# Antibody Fv mutations at the interface with a phage tail assembly chaperone-like protein

The target was a phage tail assembly chaperone-like domain-containing protein from Gammaproteobacteria.

Target sequence: METQSFAYDENDLVTQSRWAEVRAIRDAKLSGADALMNLAMDSGLETVAIAEYRQALRNIPQTYNQPDDVVWPQKPLLPQASA

Starting Fv, numbered sequentially along each of its heavy (HC) and light (LC) chains: VH: QVQLVQSGAEVKKPGASVKVSCKASGYTFTKGFIHWVRQAPGQGLEYMGWISPNSGITNYAQKFQGRVTMTRDTSISTVYMEVRRLRSDDTAVYYCATLGPRGLVWGQGTLVTVSS VL: DIVMTQSPSSLSASVGDRVTITCRASQNISKLLHWYQHEPGKAPKLLIYAASNLKGGVTSRFSGSGSGTDFTLTISTLQPEDFATYYCLQAYSAFLTFGGGTKVDIK

Predicted structure:
């Protein structure tokens, strides 16, 4: 049912540029998640929620058809010390 | 239609700060970045950085790191760009811009003059 | 950063001349390059978007071509209102970069 835009369509230009903006936000959030992962590993804390968060961020371009529909996953809190 | 309206011209002394506002209308304010660009007399367009109004995340060009702060107030669809510790070579027209249906939509520009 | 190298930095031309301006990107930016006309004291005016698409309302004397790293703006028959400065802009990344500009002066 959706019509594919021509490469010259104004909406196609906006969509491509908005995906660049979405990727910029994702990359910023991935950097923050890397810092959180390093802290958790250095402190002997569980990392599963951080890894799941990273995967959700990486999947954003496959999860959403339109950049304006993106709902960002919530950054996990630093977990309690294991055992 | 997408429109960006900036605050008026300012005259500042070296060492002062300036805060330029950019009010957006005609679209969902949280759907795209606001970019800031300036042009000093006799110079080309100089990119300063962007702010995401949705997240508040910013990215500043290296030249402006430490002197520029971008913020937003989503309740009035407005972003702010502040330059601290102004120097005479900060004299320029400052533009905000956002992605509209026909490419970037520019604000009207704000002249900031820095003189003794 | 994606570096945009624009040439020439200035040129002198007469009404009726054909003018060609180039931009080269430091990496592949697909067709996500835009051309702007800029007159001092006004906001930049979009001419060509996505390398080759004429913005509605812009005179067909302007045309654009290229993809990847090499891009060209052409003014087929220069008119008095075309004496301005022209900039390319890449929007492939969210961190925008401009070419250095090309000032087109009356010969």

All structures and binding effects described here were computed, not measured.

## The heavy-chain loops and the CDR-L2 edge

Trial 1 paired HC Phe33 to Lys with HC Leu99 to Ile: a much worse binder, by prediction. Phe33 had packed against target Glu21, Ala24 and Ile25, with a backbone hydrogen bond to Glu21, while Leu99 had rested on target Val14, Ser17 and Arg18. The variant could not be placed reliably. Added charge at one hydrophobic contact or altered branching at the other may have spoiled the fit.

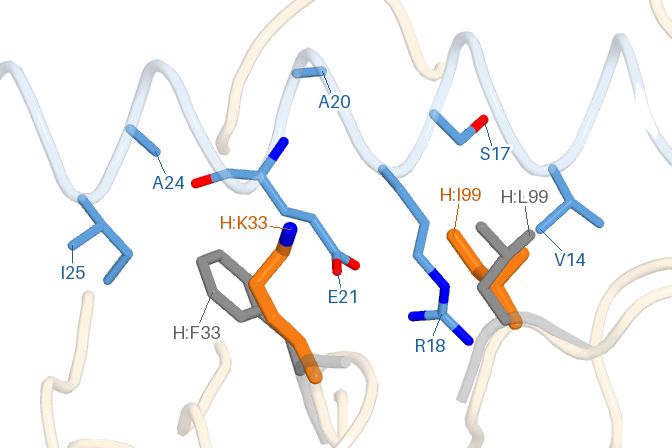
HC Phe33 to Lys and Leu99 to Ile overlaid on the earlier pose near target Val14, Arg18, Glu21 and Ile25, with old side chains gray, new ones orange and target residues blue. Here and below, any dashes link polar atoms that lie close in one sampled model; the discussion ignores those that don't recur across predictions.

When HC Ile57 to Asn and LC Ser52 to Asp were made in trial 2, predicted binding was far poorer. Ile57 had covered target Ile25 and Ala28, whereas Ser52 had no stable contact. No convincing complex emerged, plausibly because a polar amide suited that nonpolar patch poorly.

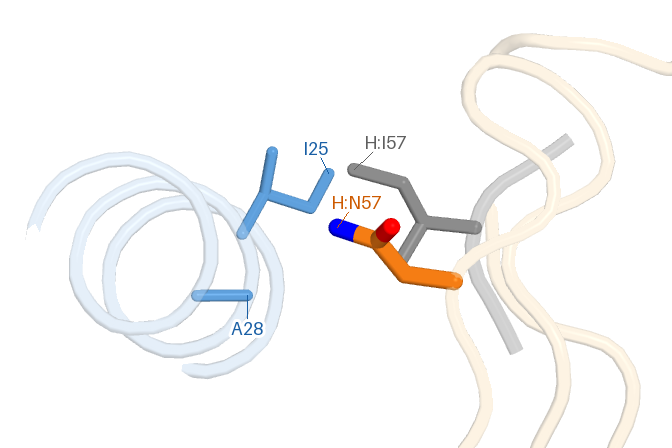
HC Ile57 to Asn beside target Ile25 and Ala28.

For the trial 3 variant, LC Tyr49 to Leu with LC Asn53 to Arg, binding was expected to stay level with the incumbent, still the starting design. Framework residue Tyr49 had packed on target Glu10 and Leu13, but neither new residue made lasting contact. The ring therefore appeared dispensable, although the pair was not kept.

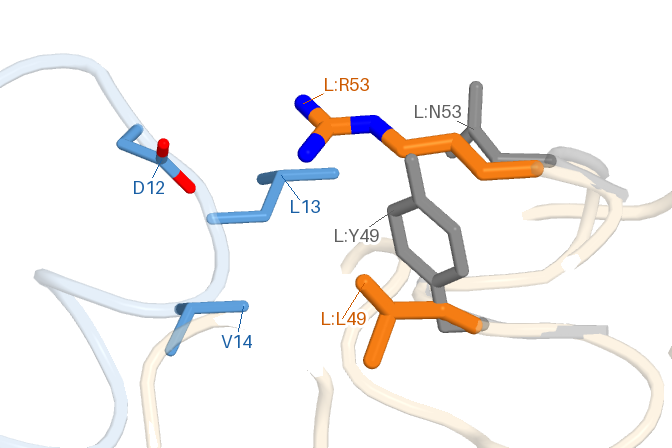
LC Tyr49 to Leu and Asn53 to Arg near target Asp12, Leu13 and Val14, with the old binder overlaid on the new pose.

With HC Leu99 to Asp and HC Pro101 to Val in trial 4, the modelled complex seemed more loosely bound. Its geometry was uncertain. Aspartate would have put a charge where leucine met target Val14, and although Pro101 had only grazed target Glu10 and Val14, replacing it may have loosened CDR-H3.

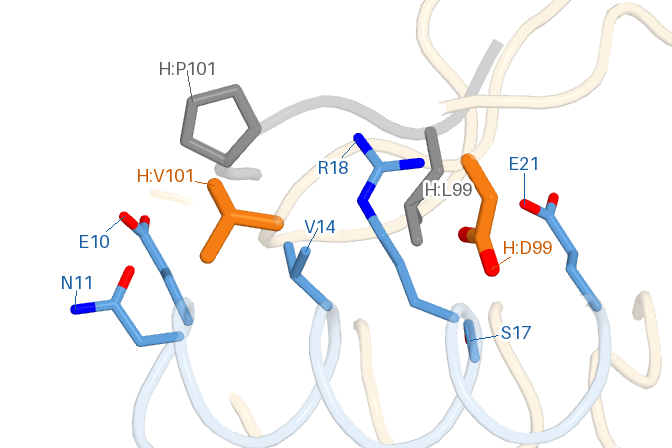
HC Leu99 to Asp and Pro101 to Val overlaid on the earlier pose near target Glu10, Val14, Ser17 and Arg18.

Making HC Phe33 to Ser and HC Arg102 to Glu in trial 5 sent predicted binding sharply down. No dependable pose remained. Serine was probably too small to cover target Ala24 and Ile25, and glutamate would have turned the salt bridge between Arg102 and target Glu10 into a repulsion.

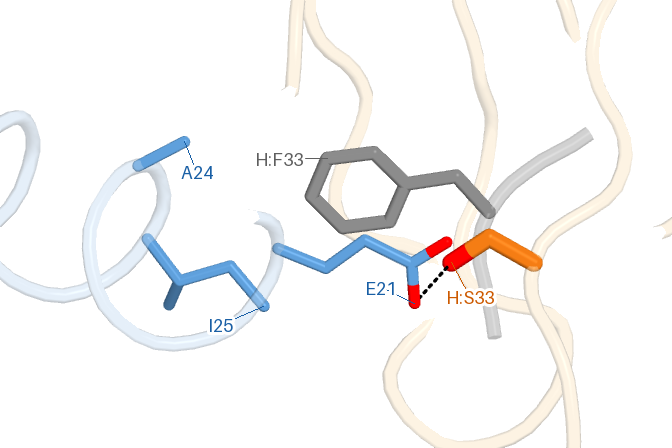
HC Phe33 to Ser beside target Glu21, Ala24 and Ile25.

## CDR-L1 and the surrounding loops

In trial 6, the variant with LC Ser30 to Asn and LC Leu32 to Phe was predicted to bind better than the incumbent. Leu32 had packed on target Gln16, and Phe32 reached Leu13 as well, while LC Ala50 gained contact with target Tyr8. Position 30 made no stable contact in either form, so broader hydrophobic coverage was the likelier, though unisolated, cause. Both mutations were carried forward.

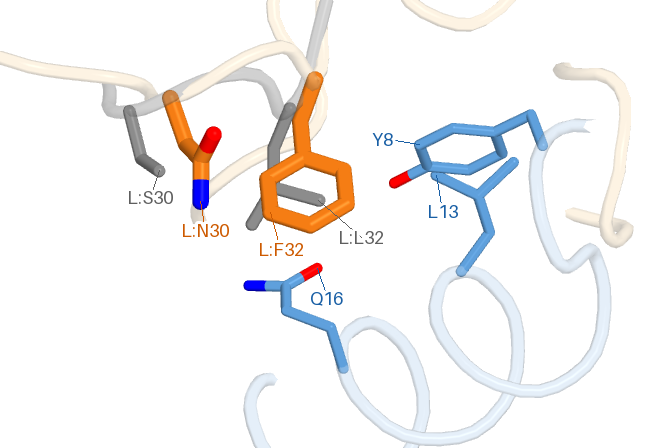
LC Leu32 to Phe and Ser30 to Asn near target Tyr8, Leu13 and Gln16.

Trial 7 combined HC Gly32 to Glu, HC Leu99 to Phe and LC Tyr49 to Arg: a far weaker predicted binder. In the incumbent, Gly32 lay lightly against target Arg18 and Glu21, Leu99 brushed Ser17 and Arg18, and Tyr49 packed on Leu13. The variant found no clear placement. Crowding, or repulsion between the new glutamate and target Glu21, could have contributed.

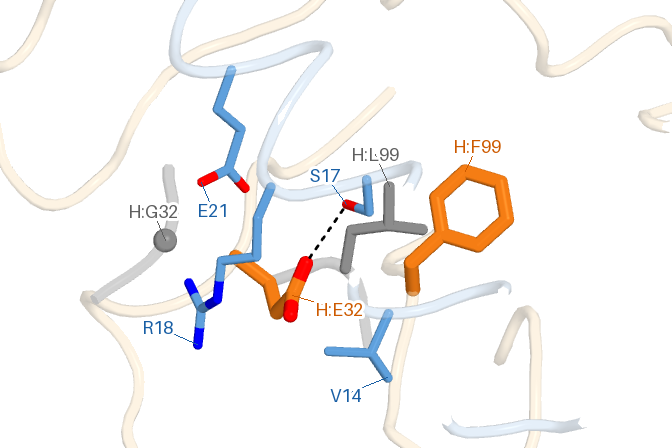
HC Gly32 to Glu and Leu99 to Phe near target Val14, Ser17, Arg18 and Glu21.

When trial 8 introduced HC Gly32 to Leu, LC Phe32 to Ile and LC Asn53 to Asp, computed binding was much poorer. The pose was again unresolved. Leucine added bulk near target Arg18 and Glu21, β-branched isoleucine may have fitted Leu13 and Gln16 poorly, and aspartate placed a charge where Asn53 had skimmed target Tyr8.

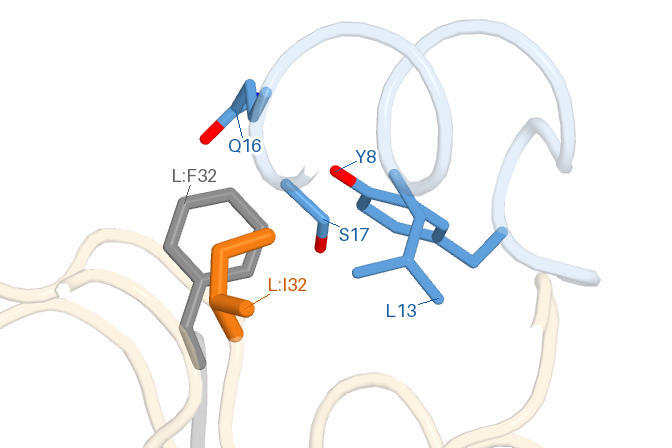
LC Phe32 to Ile near target Tyr8, Leu13, Gln16 and Ser17.

After LC Lys31 to Ala and LC Tyr92 to Ser in trial 9, binding was expected to match the incumbent. Ala31 still packed on target Tyr8 but lacked the lysine's hydrogen bond, and LC Ala50 lost its Tyr8 contact. Ser92 merely brushed target Ala20, without Tyr92's backbone hydrogen bond to Gln16. These contacts apparently contributed little, and the incumbent was retained.

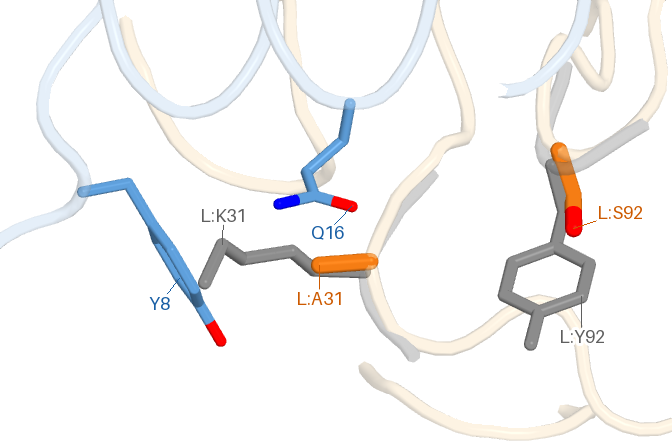
LC Tyr92 to Ser and Lys31 to Ala near target Tyr8 and Gln16.

With LC Phe32 to Tyr, LC Tyr49 to Glu and LC Ala50 to Val in trial 10, the predicted complex seemed less tightly bound. Positions 32 and 49 both lost their packing on target Leu13, though Tyr32 kept Gln16. Val50 held Leu13 but not Tyr8, and HC Pro101 no longer packed on target Val14. Glu49 hydrogen-bonded to Tyr8 but sat close to target Glu10, so repulsion and lost packing probably outweighed the new bond.

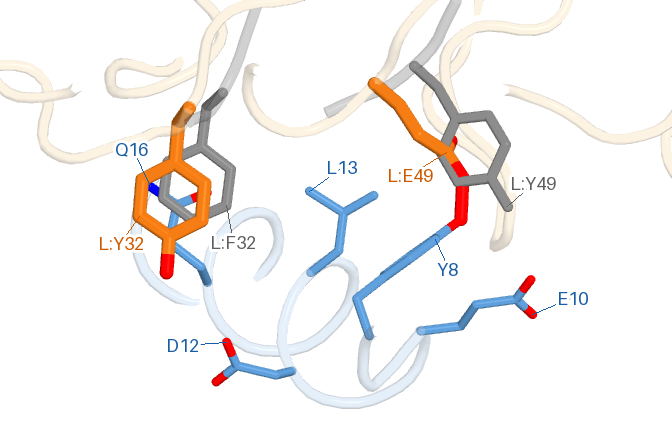
LC Phe32 to Tyr and Tyr49 to Glu near target Tyr8, Glu10, Leu13 and Gln16.

## CDR-H1 and the light-chain side

In trial 11, HC Gly32 to Asn with HC Phe33 to Asn drove predicted binding far down. No reliable complex was obtained. One amide would have filled the space near target Arg18 and Glu21, and the other would have replaced the nonpolar surface against Ala24 and Ile25.

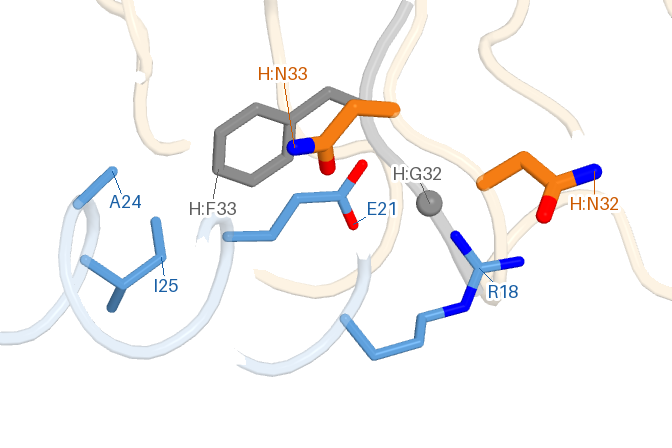
HC Phe33 to Asn and Gly32 to Asn overlaid on the earlier pose near target Arg18, Glu21, Ala24 and Ile25.

The trial 12 variant, HC Lys31 to Tyr with HC Phe33 to Tyr, was predicted to bind much worse than the incumbent. It lacked a credible pose. Lys31 had only lightly touched target Arg18 and Asp68, but its charge may have complemented the aspartate. At position 33, the added hydroxyl may have been hard to accommodate beside target Glu21 and Ile25.

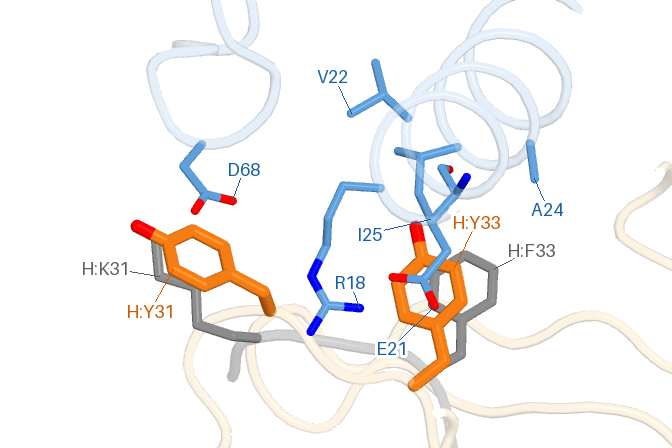
HC Phe33 to Tyr and Lys31 to Tyr overlaid on the earlier pose near target Arg18, Glu21, Ile25 and Asp68.

Trial 13 combined LC Phe32 to Leu, LC Tyr49 to Leu and LC Ala91 to Leu: a better binder, by prediction. The pose shifted, and the restored Leu32 now packed on both target Leu13 and Gln16. Position 49 exchanged Leu13 for Glu10, and position 91 went from grazing Gln16 to forming a backbone hydrogen bond with Ser17.

In the HC, Lys31 gained a hydrogen bond to the backbone of target Asp68, Ser52 packed on Ile25, and Leu99 formed a backbone hydrogen bond with Arg18, while Pro101 lost its packing on Val14. The benefit thus seemed to come from reseating the whole Fv and could not be assigned to one mutation. This variant became the incumbent.

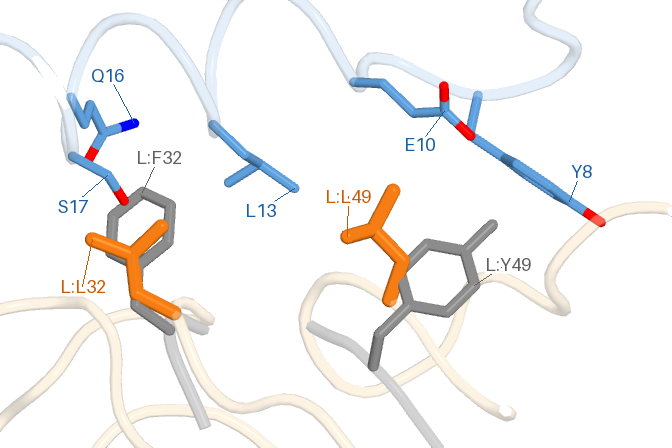
LC Phe32 to Leu and Tyr49 to Leu near target Glu10, Leu13, Gln16 and Ser17.

When LC Asn53 to Thr, LC Leu54 to Ser and LC Ser93 to Leu were made in trial 14, expected binding was far poorer. The variant could not be positioned with confidence. Asn53 had packed on target Tyr8, Ser93 had skimmed Ala20, and Leu54 had no stable contact. These modest contacts did not explain so large a loss.

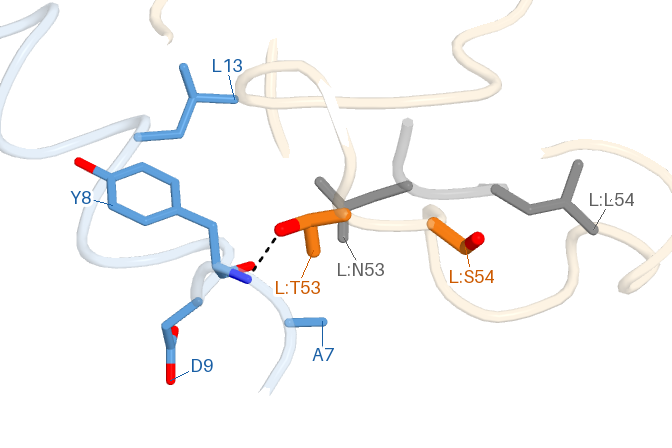
LC Asn53 to Thr and Leu54 to Ser near target Ala7, Tyr8, Asp9 and Leu13.

For the trial 15 variant, with HC Gly32 to Ser, HC Phe33 to Tyr and HC Ser55 to Gly, binding was expected to fall well below the incumbent. No trustworthy pose resulted. Ser55 had made only slight contact with target Ile25, so suspicion fell on the two added hydroxyls near Glu21, particularly as Tyr33 had also featured in trial 12.

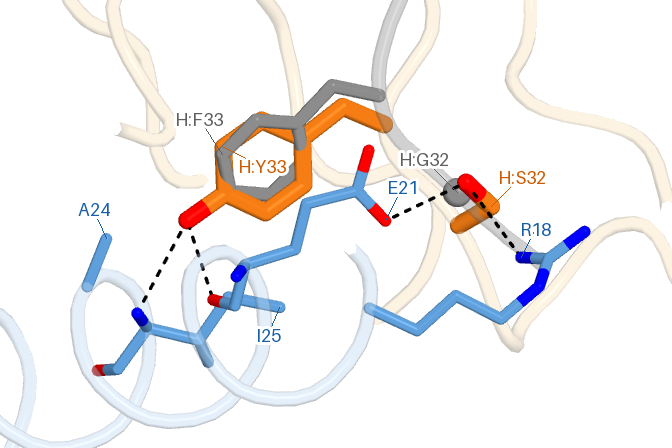
HC Phe33 to Tyr and Gly32 to Ser near target Arg18, Glu21, Ala24 and Ile25.

## CDR-H2 and its neighbours

With HC Ser52 to Asn and LC Ala94 to Val in trial 16, the modelled complex seemed far more loosely bound. Ser52 had packed on target Ile25 and Ala94 on Glu21. Both replacements were larger, and the absence of a well-defined pose was consistent with limited room at either site.

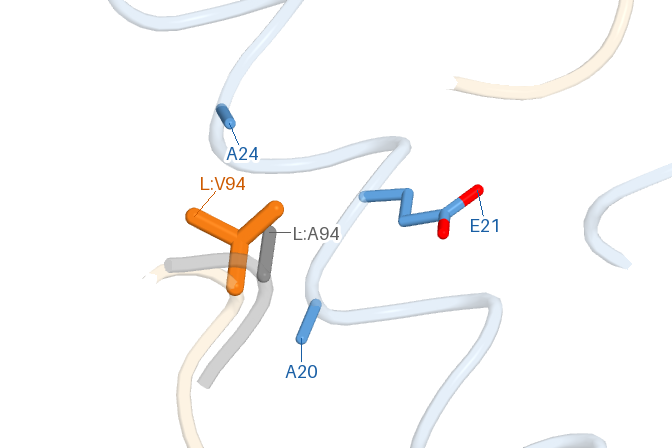
LC Ala94 to Val beside target Ala20, Glu21 and Ala24.

Making HC Ile57 to Met, HC Pro101 to Arg and LC Ala94 to Val in trial 17 lowered predicted binding steeply. The binding mode was left uncertain. Ile57 had spanned target Ile25, Ala28 and Lys29, whereas Pro101 had just brushed Glu10 and Val14. The recurrence of Val94 suggested crowding against target Glu21, although it was never tested alone.

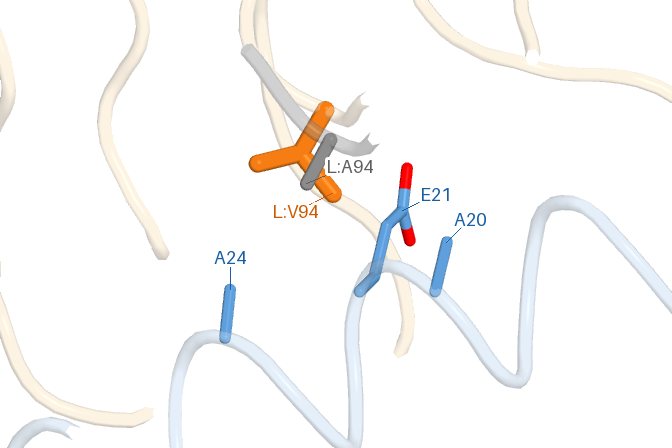
LC Ala94 to Val near target Ala20, Glu21 and Ala24.

In trial 18, the variant with HC Phe33 to Leu and HC Trp50 to Tyr was predicted to bind better than the incumbent. Leu33 kept the packing on target Glu21 and Ile25 but lost the Ala24 contact and the backbone hydrogen bond. Tyr50 only skimmed Ala24 and Ile25, where tryptophan had packed. However, HC Lys31 gained a hydrogen bond to the backbone of target Val70, and HC Leu99 reached Glu21. The smaller pair may have let the HC settle more favourably, and both were kept.

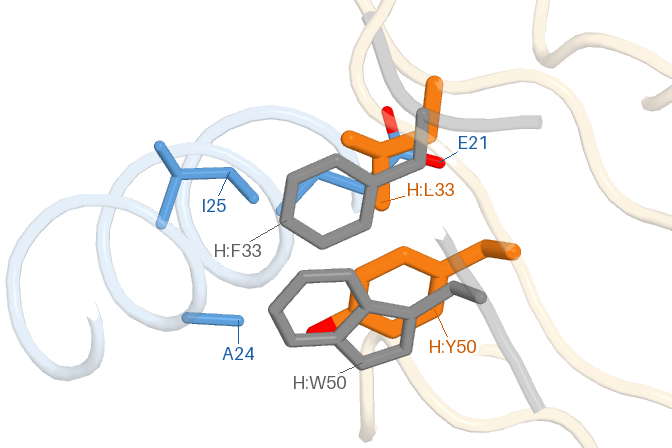
HC Phe33 to Leu and Trp50 to Tyr beside target Glu21, Ala24 and Ile25.

## The complete interface

The trial 18 variant was the best overall, with a confidently modelled interface and far better predicted binding than the start. It retained HC Phe33 to Leu and Trp50 to Tyr, and LC Ser30 to Asn, Tyr49 to Leu and Ala91 to Leu.

Final sequence: VH: QVQLVQSGAEVKKPGASVKVSCKASGYTFTKGLIHWVRQAPGQGLEYMGYISPNSGITNYAQKFQGRVTMTRDTSISTVYMEVRRLRSDDTAVYYCATLGPRGLVWGQGTLVTVSS VL: DIVMTQSPSSLSASVGDRVTITCRASQNINKLLHWYQHEPGKAPKLLILAASNLKGGVTSRFSGSGSGTDFTLTISTLQPEDFATYYCLQLYSAFLTFGGGTKVDIK

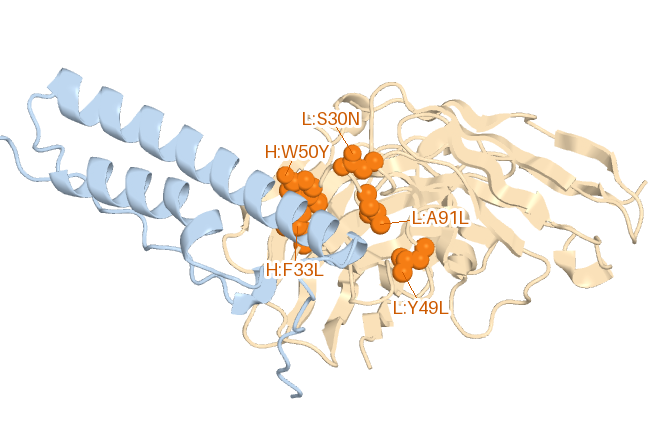
The whole final complex, with the target pale blue, the binder pale orange and side chains that differ from the start as orange spheres.

The predictions favoured moderately sized hydrophobic side chains along the target's helical surface from Leu13 to Lys29. HC Leu33 and Ile57 covered target Ile25, HC Leu99 lay across Val14, Ser17, Arg18 and Glu21, and LC Leu32, assisted by LC Ala50, covered Leu13. Phenylalanine also served at LC position 32. Hydrogen bonds completed the interface, joining HC Lys31 to the backbone of target Asp68 and Val70, HC His35 to Glu21, and the LC Leu91 backbone to Ser17.

The predictions also favoured keeping HC Gly32, HC Ser52 and LC Ala94 small. They argued against polar or charged residues, including tyrosine, at HC position 33, against replacing HC Ile57 or Leu99, and against acidic side chains near target Glu10 or Glu21. Because every trial combined mutations, these preferences remained inferences about individual positions.